# Designing a nanobody against a TonB C-terminal domain-containing protein

The target is a TonB C-terminal domain-containing protein from Acidobacteriota.

Target sequence, possibly a single domain of the protein: MRVTYTPKPSYTDSARQNQVQGKVTLRVTFLASGGIGNISTVKGLPNGLTEQAIAAARAIRFTPAMVNGQPRSVTRQVEFNFAIY

Starting nanobody, numbered sequentially rather than by an antibody scheme: QVQLVESGGGLVQPGGSLRLSCAASGIDFRSSYMGWYRQAPGKQRELVARSDSDGKIYYADSVKGRFTISRDNDKSTVYLQMNSLKPEDTAVYYCNIKESFSRNRFSITSWGQGTQVTVSS

This is the structural model for those sequences.
Amino acid sequence: MRVTYTPKPSYTDSARQNQVQGKVTLRVTFLASGGIGNISTVKGLPNGLTEQAIAAARAIRFTPAMVNGQPRSVTRQVEFNFAIY
Amino acid sequence: QVQLVESGGGLVQPGGSLRLSCAASGIDFRSSYMGWYRQAPGKQRELVARSDSDGKIYYADSVKGRFTISRDNDKSTVYLQMNSLKPEDTAVYYCNIKESFSRNRFSITSWGQGTQVTVSS
Repeated sequence: MRVTYTPKPSYTDSARQNQVQGKVTLRVTFLASGGIGNISTVKGLPNGLTEQAIAAARAIRFTPAMVNGQPRSVTRQVEFNFAIY
Repeated sequence: QVQLVESGGGLVQPGGSLRLSCAASGIDFRSSYMGWYRQAPGKQRELVARSDSDGKIYYADSVKGRFTISRDNDKSTVYLQMNSLKPEDTAVYYCNIKESFSRNRFSITSWGQGTQVTVSS
């Protein structure tokens, strides 16, 4: 499985105001079909950032994993890093 | 498809040596962060050694001078040479590889299933 587009999640106004920073960790299923499947939260952030990371994960584009020439669904742990510059 | 296969664990006497291997496939091995972690029963998983994509190497204080991490980019394999083994080194050892994108704003982490290392007193 190879990622071809990495989305940039949006900050929420409340997270920016509260200076919330850090990593959201998700478990994402990359479907054999080329779509994004189940998403579960391993570690979240408050103020809507977990929800923003989930929305961004749905926009990930990728080439499906191949086993013996057949596309296969795979589940991977992904991280979105939120930082205020 | 990313696959991590650890090998080289086993039972060894104190003062002995083991070499762990982790063969990786389906990733850009040369640009990845690589590490070895361990978890003893009832304890949290801890970082043992890490090789960053820029070549910088980190060791936990408890293994410094005894353990050496290395990589062979042509074989897509990361190694952990463990010398002067002690009973407190007994744990399941895990290979970890992290692919980073967008200046580390997004990353994908892969773990091996682990290999048991037992140092008998």

All structures and binding outcomes here are computational estimates, and none has been measured.

## 1. Positions 101 and 102

Does predicted binding go up, go down or stay flat with F to G at position 101 and S to Q at position 102, in the binder's CDR3 loop?

Down. In the starting design, our baseline, F101 rests against target V3 and T6, and S102 hydrogen-bonds to T6. The mutant cannot be placed reliably on the target. Losing the aromatic ring may be costly, but the substitutions are not tested separately. Both are dropped.

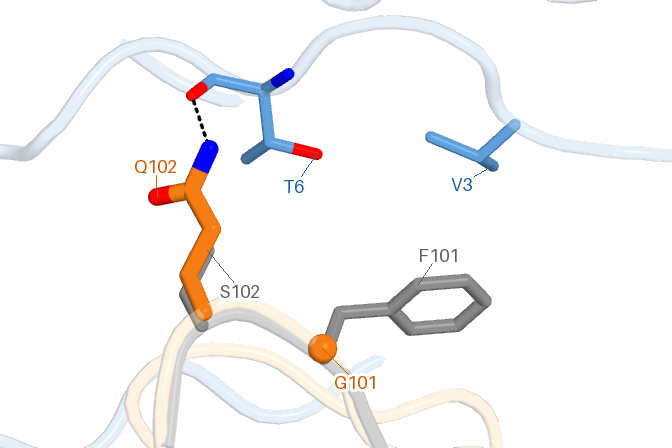
F to G at position 101 and S to Q at position 102, with old side chains gray, new ones orange, and target V3 and T6 blue. In every panel, a dashed line is a polar contact in that particular model; the text goes by what most predictions agree on, which may be fewer bonds.

## 2. Positions 107, 109 and 110

If CDR3 acquires S to D at position 107, T to A at position 109 and S to K at position 110, which way does binding move?

Sharply downward, the prediction says. Binder S107 and T109 form backbone hydrogen bonds with E79 and Q77 on a target strand, while S110 grazes its R76. No dependable pose emerges for the mutant. Repulsion is a plausible cause, since aspartate would sit near E79 and lysine near R76. The baseline stands.

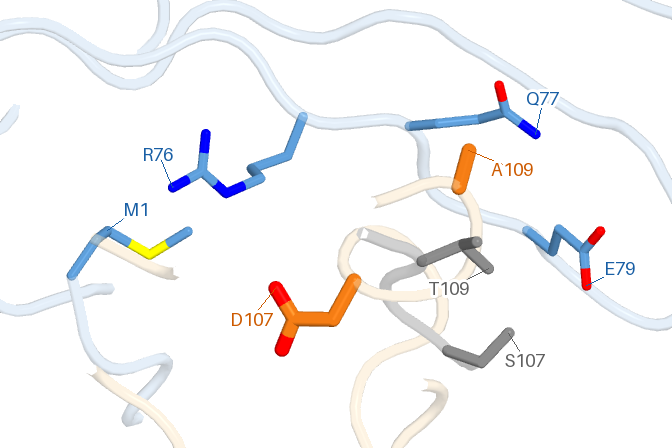
S to D at position 107 and T to A at position 109, overlaid on the earlier pose beside target R76, Q77 and E79.

## 3. Position 106

Briefly, what does F to M at position 106 do to binding?

It is predicted to improve it. Methionine keeps the ring's contacts with target T6, I60, V78 and F80, and its flexible chain may fit this largely hydrophobic patch more comfortably. The pose shifts: binder N104 replaces S102 in hydrogen-bonding to T6, and binder K98 loses its salt bridge to target E79 but escapes the like charge of K23. This mutant becomes the baseline.

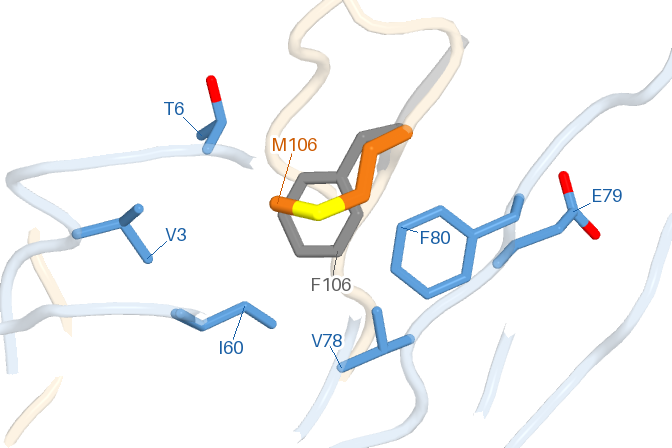
F to M at position 106, among target T6, I60, V78 and F80.

## 4. Positions 105 and 109

Is a mutant with R to I at position 105 and T to V at position 109 a stronger or weaker candidate?

Stronger, by prediction. Both CDR3 residues keep their backbone bonds to the target strand. Side chain 105 moves from target N81 and Y85 to K8, whose long hydrocarbon stem may suit an uncharged neighbour, and V109 adds packing against target Q77 and E79.

The pose shifts again, restoring the salt bridge from binder K98 and bringing M106 against target V3, though binder E99 loses a salt bridge to target R76. Neither substitution can take sole credit, and both carry forward.

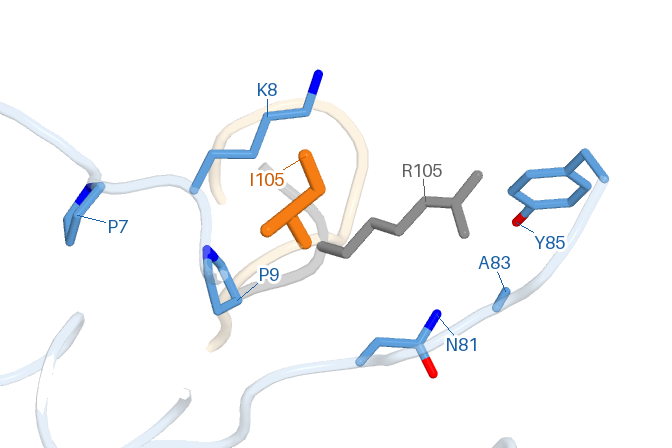
R to I at position 105, near target K8, N81 and Y85.

## 5. Positions 101, 107 and 110

Is combining F to G at position 101, S to G at position 107 and S to Q at position 110 favourable or unfavourable?

Strongly unfavourable, as modelled. The original residues supply packing on target V3 and T6, a backbone bond to E79 and a hydrogen bond to R76, respectively. The new glycines may leave CDR3 too floppy, but there is no trustworthy pose to inspect. Nothing is kept.

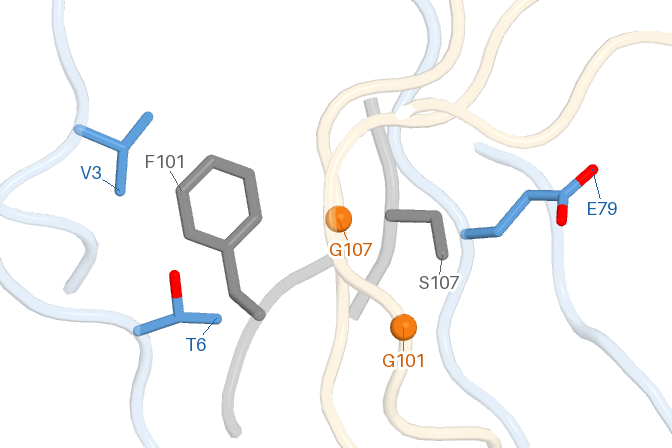
S to G at position 107 and F to G at position 101, with target V3, T6 and E79.

## 6. Position 107

Up, down or flat: where does S to A at position 107 take binding?

Far down, in the prediction. Alanine lacks only serine's hydroxyl, yet the binder shifts. Residue 107 loses its backbone bond to target E79 and merely brushes Q77 and V78, while binder I105 lets go of target K8 and N81. Disrupted strand pairing probably accounts for the drop, though why so small a change disrupts it is unclear. The baseline keeps serine.

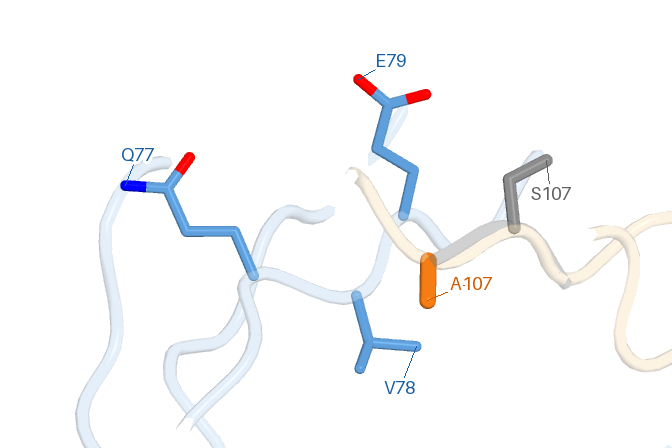
S to A at position 107, beside target Q77, V78 and E79.

## 7. Positions 101 and 110

Suppose the baseline takes F to V at position 101 and S to M at position 110: which way does binding go?

The expected direction is downward. Binder V101 still touches target V3 but no longer reaches T6, and M110 gives up serine's hydrogen bond to target R76. Either the shorter reach or the missing hydroxyl could matter, and neither substitution stays.

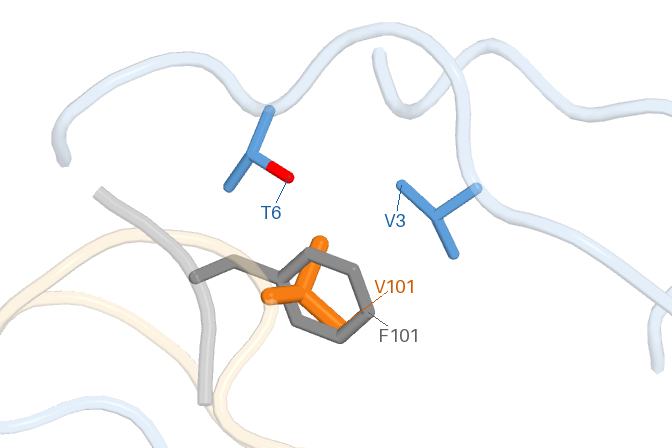
F to V at position 101, with target V3 and T6.

## 8. Positions 53, 107 and 108

In short, how do S to V at position 53, S to A at position 107 and I to L at position 108 affect binding?

They improve it, computationally. Binder L108 keeps isoleucine's contact with target R76 and also reaches M1. A107 now holds its backbone bond to target E79, while V53, in CDR2, makes no lasting target contact.

The alanine that was so costly alone is thus tolerated in this company. Perhaps leucine's different branching helps the strand settle, although an indirect effect of V53 is also possible. All three join the baseline.

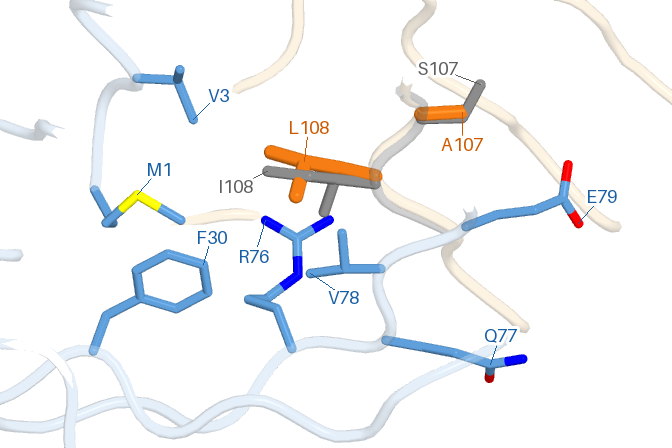
I to L at position 108 and S to A at position 107, near target M1, R76 and E79.

## 9. Position 31

Does S to R at position 31, in CDR1, make a stronger or weaker candidate?

Stronger, the prediction suggests. Neither residue touches the target consistently. Elsewhere, binder K98 gains packing against target E79 and binder L108 loses it against R76, which does not clearly explain the gain. R31 carries forward.

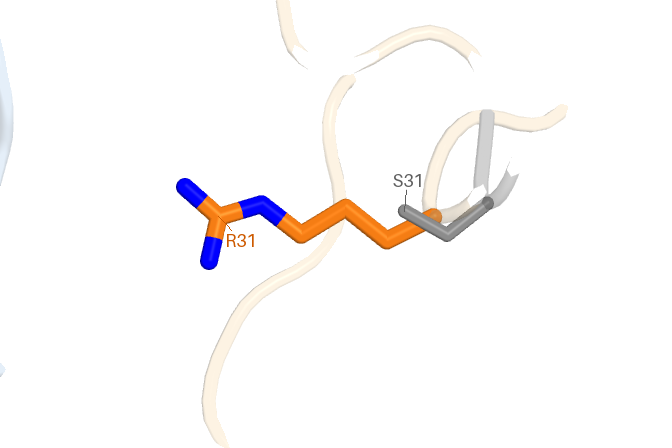
S to R at position 31, with no target residue close enough to draw.

## 10. Position 34

Is M to V at position 34 favourable or unfavourable for binding?

Neither; it is predicted to be about neutral. This CDR1 position has no steady contact with the target before or after, so exchanging hydrophobic residues probably leaves the interface alone. The baseline retains methionine.

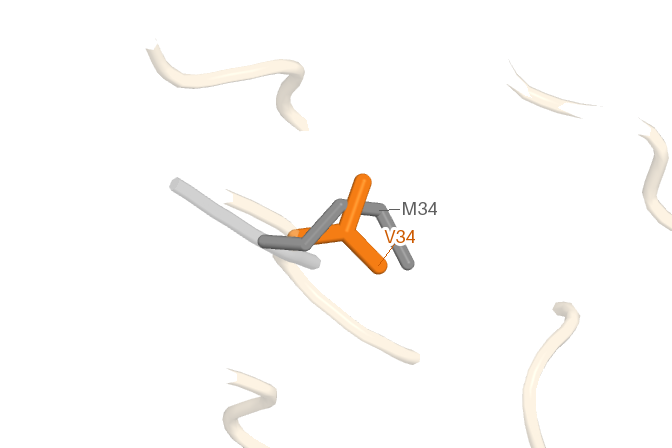
M to V at position 34, with no target residue within drawing range.

## 11. Positions 52 and 102

Is binding up, down or flat with D to Y at position 52 and S to G at position 102?

Roughly flat, as computed. Position 52, in CDR2, does not steadily engage the target either way. Binder S102 leans on target T6, whereas glycine only skims it, suggesting that this contact contributes little. The baseline is unchanged.

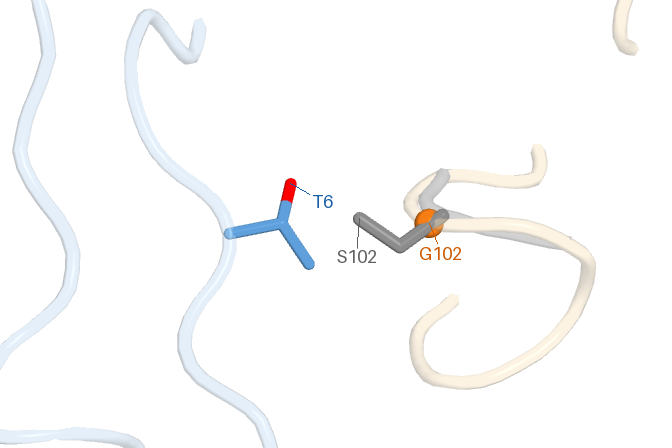
S to G at position 102, beside target T6.

## 12. Position 105

If the baseline acquires I to W at position 105, where does binding head?

Downward, according to the prediction. Tryptophan preserves the packing on target K8 and the backbone bond to N81, and adds packing on P7 and hydrogen bonds to the T6 and P7 backbone. These contacts do not explain the decline, a reminder that a busier interface need not be a better one. Isoleucine stays.

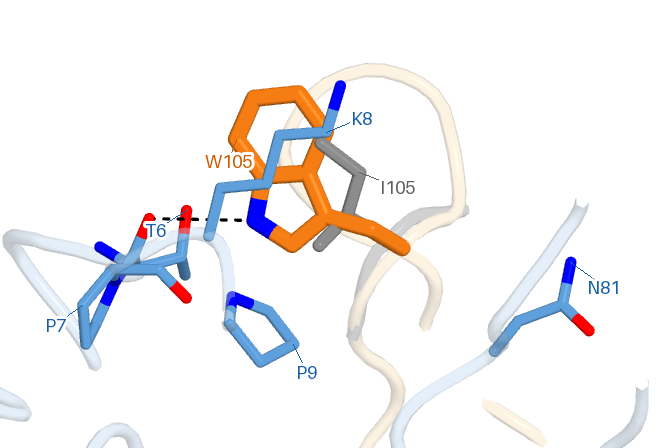
I to W at position 105, with target T6, P7, K8 and N81.

## 13. Position 108

Put simply, what does L to E at position 108 do to binding?

It severely impairs predicted binding. Leucine's contact with target M1 disappears, and in a shifted pose the glutamate lies near the equally negative target E79. Lost hydrophobic packing and charge repulsion probably outweigh its new backbone bond to target Q77 and a salt bridge from binder E99 to target R76. The mutant is set aside.

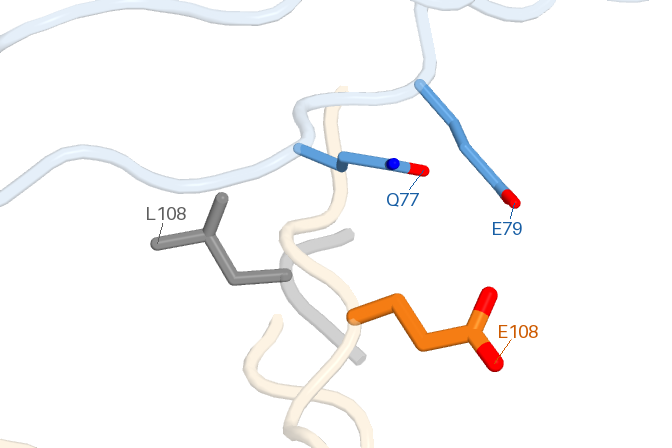
L to E at position 108, with the old binder overlaid on the new pose near target Q77 and E79.

## 14. Positions 105 and 107

Would I to T at position 105 with A to L at position 107 give a stronger or weaker candidate?

Weaker, as modelled. The backbone bonds to target N81 and E79 persist, and threonine still touches K8, so the contacts offer little explanation. Threonine may be too polar for its spot, or leucine too bulky for its own. Neither is adopted.

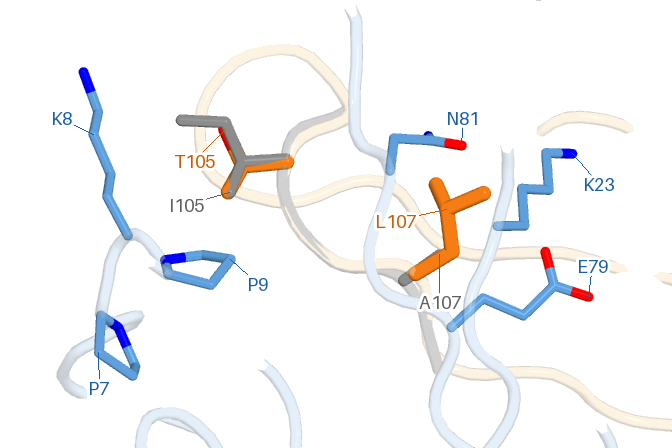
I to T at position 105 and A to L at position 107, near target K8, K23, E79 and N81.

## 15. Positions 105 and 108

Is pairing I to F at position 105 with L to Y at position 108 favourable or unfavourable?

Very unfavourable, by prediction. The baseline's aliphatic side chains lie against target K8 and M1, respectively, while the mutant finds no convincing placement. Rigid rings may be hard to accommodate at one or both sites. The baseline holds.

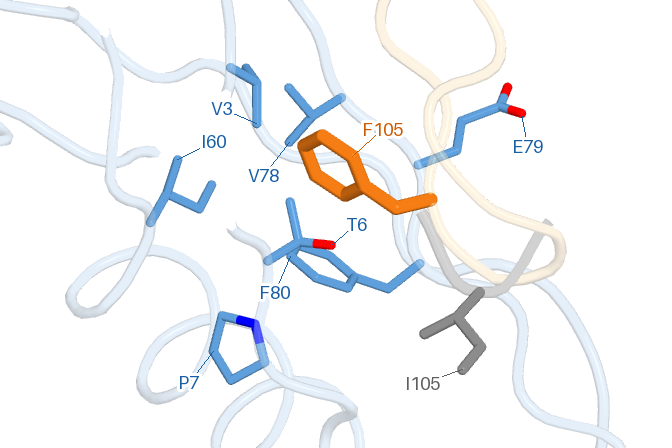
I to F at position 105, with target T6, I60, V78 and F80.

## 16. Positions 33, 107 and 108

Does binding go up, go down or stay flat with Y to P at position 33, A to N at position 107 and L to I at position 108?

Down, in the computed comparison. Binder N107 gains a hydrogen bond and packing with target E79, but residue 108 trades target M1 for R76, and binder S110 loses its hydrogen bond to that arginine. Proline removes tyrosine's faint contact with target K23 and E79 and could distort CDR1. These effects cannot be separated, and all three substitutions are left behind.

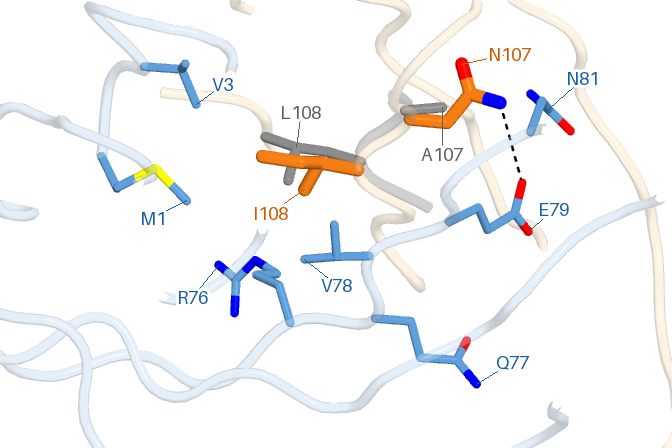
L to I at position 108 and A to N at position 107, with target M1, R76 and E79.

## 17. Position 108

Which way would binding move if the baseline took L to D at position 108?

Steeply downward, the modelling indicates, with no reliable pose. As with glutamate, an acid replaces the leucine that rests on target M1, supporting the inference that this site suits hydrophobic packing and tolerates negative charge poorly. Leucine remains.

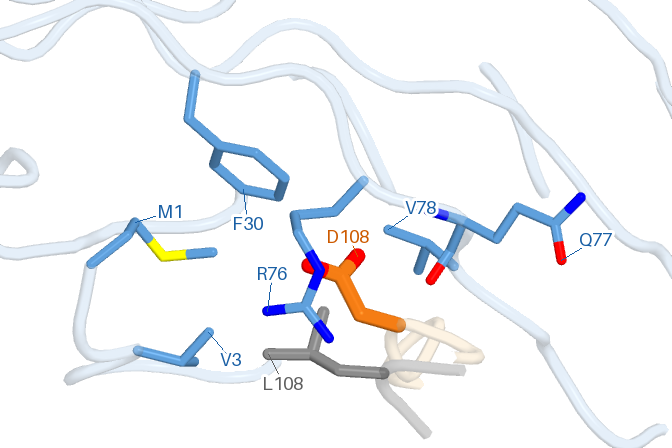
L to D at position 108, overlaid on the earlier pose near target M1, V3, F30 and V78.

## 18. Positions 105 and 108

Briefly, what do I to R at position 105 and L to Y at position 108 mean for binding?

They are expected to impair it greatly, and the mutant's position on the target is uncertain. Arginine would return a positive charge to the vicinity of target K8, and tyrosine may crowd the space by target M1. Both mutants carrying Y108 fare badly, but neither isolates it. The pair is discarded.

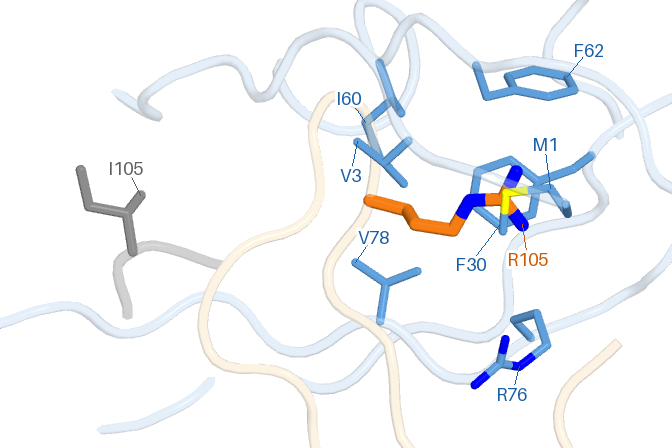
I to R at position 105, overlaid on the earlier pose with target M1, V3, F30, I60 and F62.

## 19. Position 105

Is the candidate stronger or weaker with I to G at position 105?

Weaker, the prediction says. Glycine keeps the backbone bond to target N81 but has no side chain to lay against K8. Binder N104 gains hydrogen bonds to target T6, apparently too little to offset the lost packing or added flexibility. Isoleucine is retained.

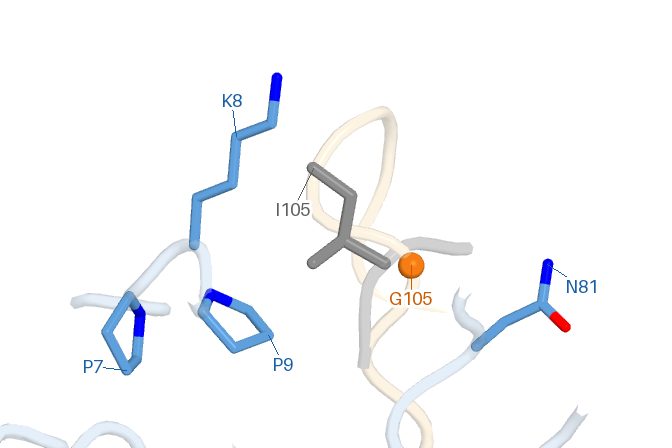
I to G at position 105, beside target P7, K8, P9 and N81.

## What this target wants from a binder

The best design overall is mutant 9, predicted to bind far better than the start. It carries R31, V53, I105, M106, A107, L108 and V109 in place of the original residues.

Its sequence is: QVQLVESGGGLVQPGGSLRLSCAASGIDFRRSYMGWYRQAPGKQRELVARSDVDGKIYYADSVKGRFTISRDNDKSTVYLQMNSLKPEDTAVYYCNIKESFSRNIMALVSWGQGTQVTVSS

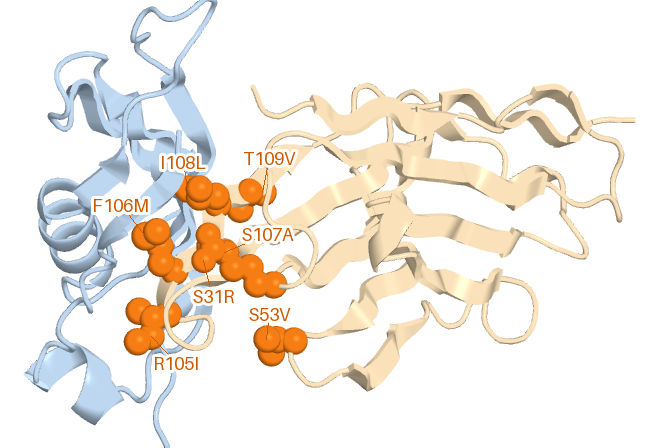
The whole final complex, with the target pale blue, the binder pale orange and side chains that differ from the start as orange spheres.

In this confidently modelled interface, CDR3 does most of the work. The predictions favour a loop that pairs with the target's strand, with backbone hydrogen bonds from binder positions 105, 107 and 109 to target N81, E79 and Q77.

Around that pairing, they favour medium-sized hydrophobic side chains. Methionine beats phenylalanine at 106, where it covers target V3, T6, I60, V78 and F80. Isoleucine beats both tryptophan and glycine at 105, beside target K8. Leucine at 108 meets target M1 and valine at 109 meets Q77, though each arrives alongside other substitutions. A small residue suits 107, with alanine's success depending on its context.

Binder F101 appears worth keeping against target V3 and T6, although it is never changed alone. Polar support comes from binder K98 and S110, which bond to target E79 and R76. Binder R31 is favoured too, for reasons the contacts leave open.

The predictions argue most clearly against an acid at 108. More tentatively, because the evidence comes from combined substitutions, they also discourage tyrosine there, glycines at 101 and 107, and new charges that face like charges on the target.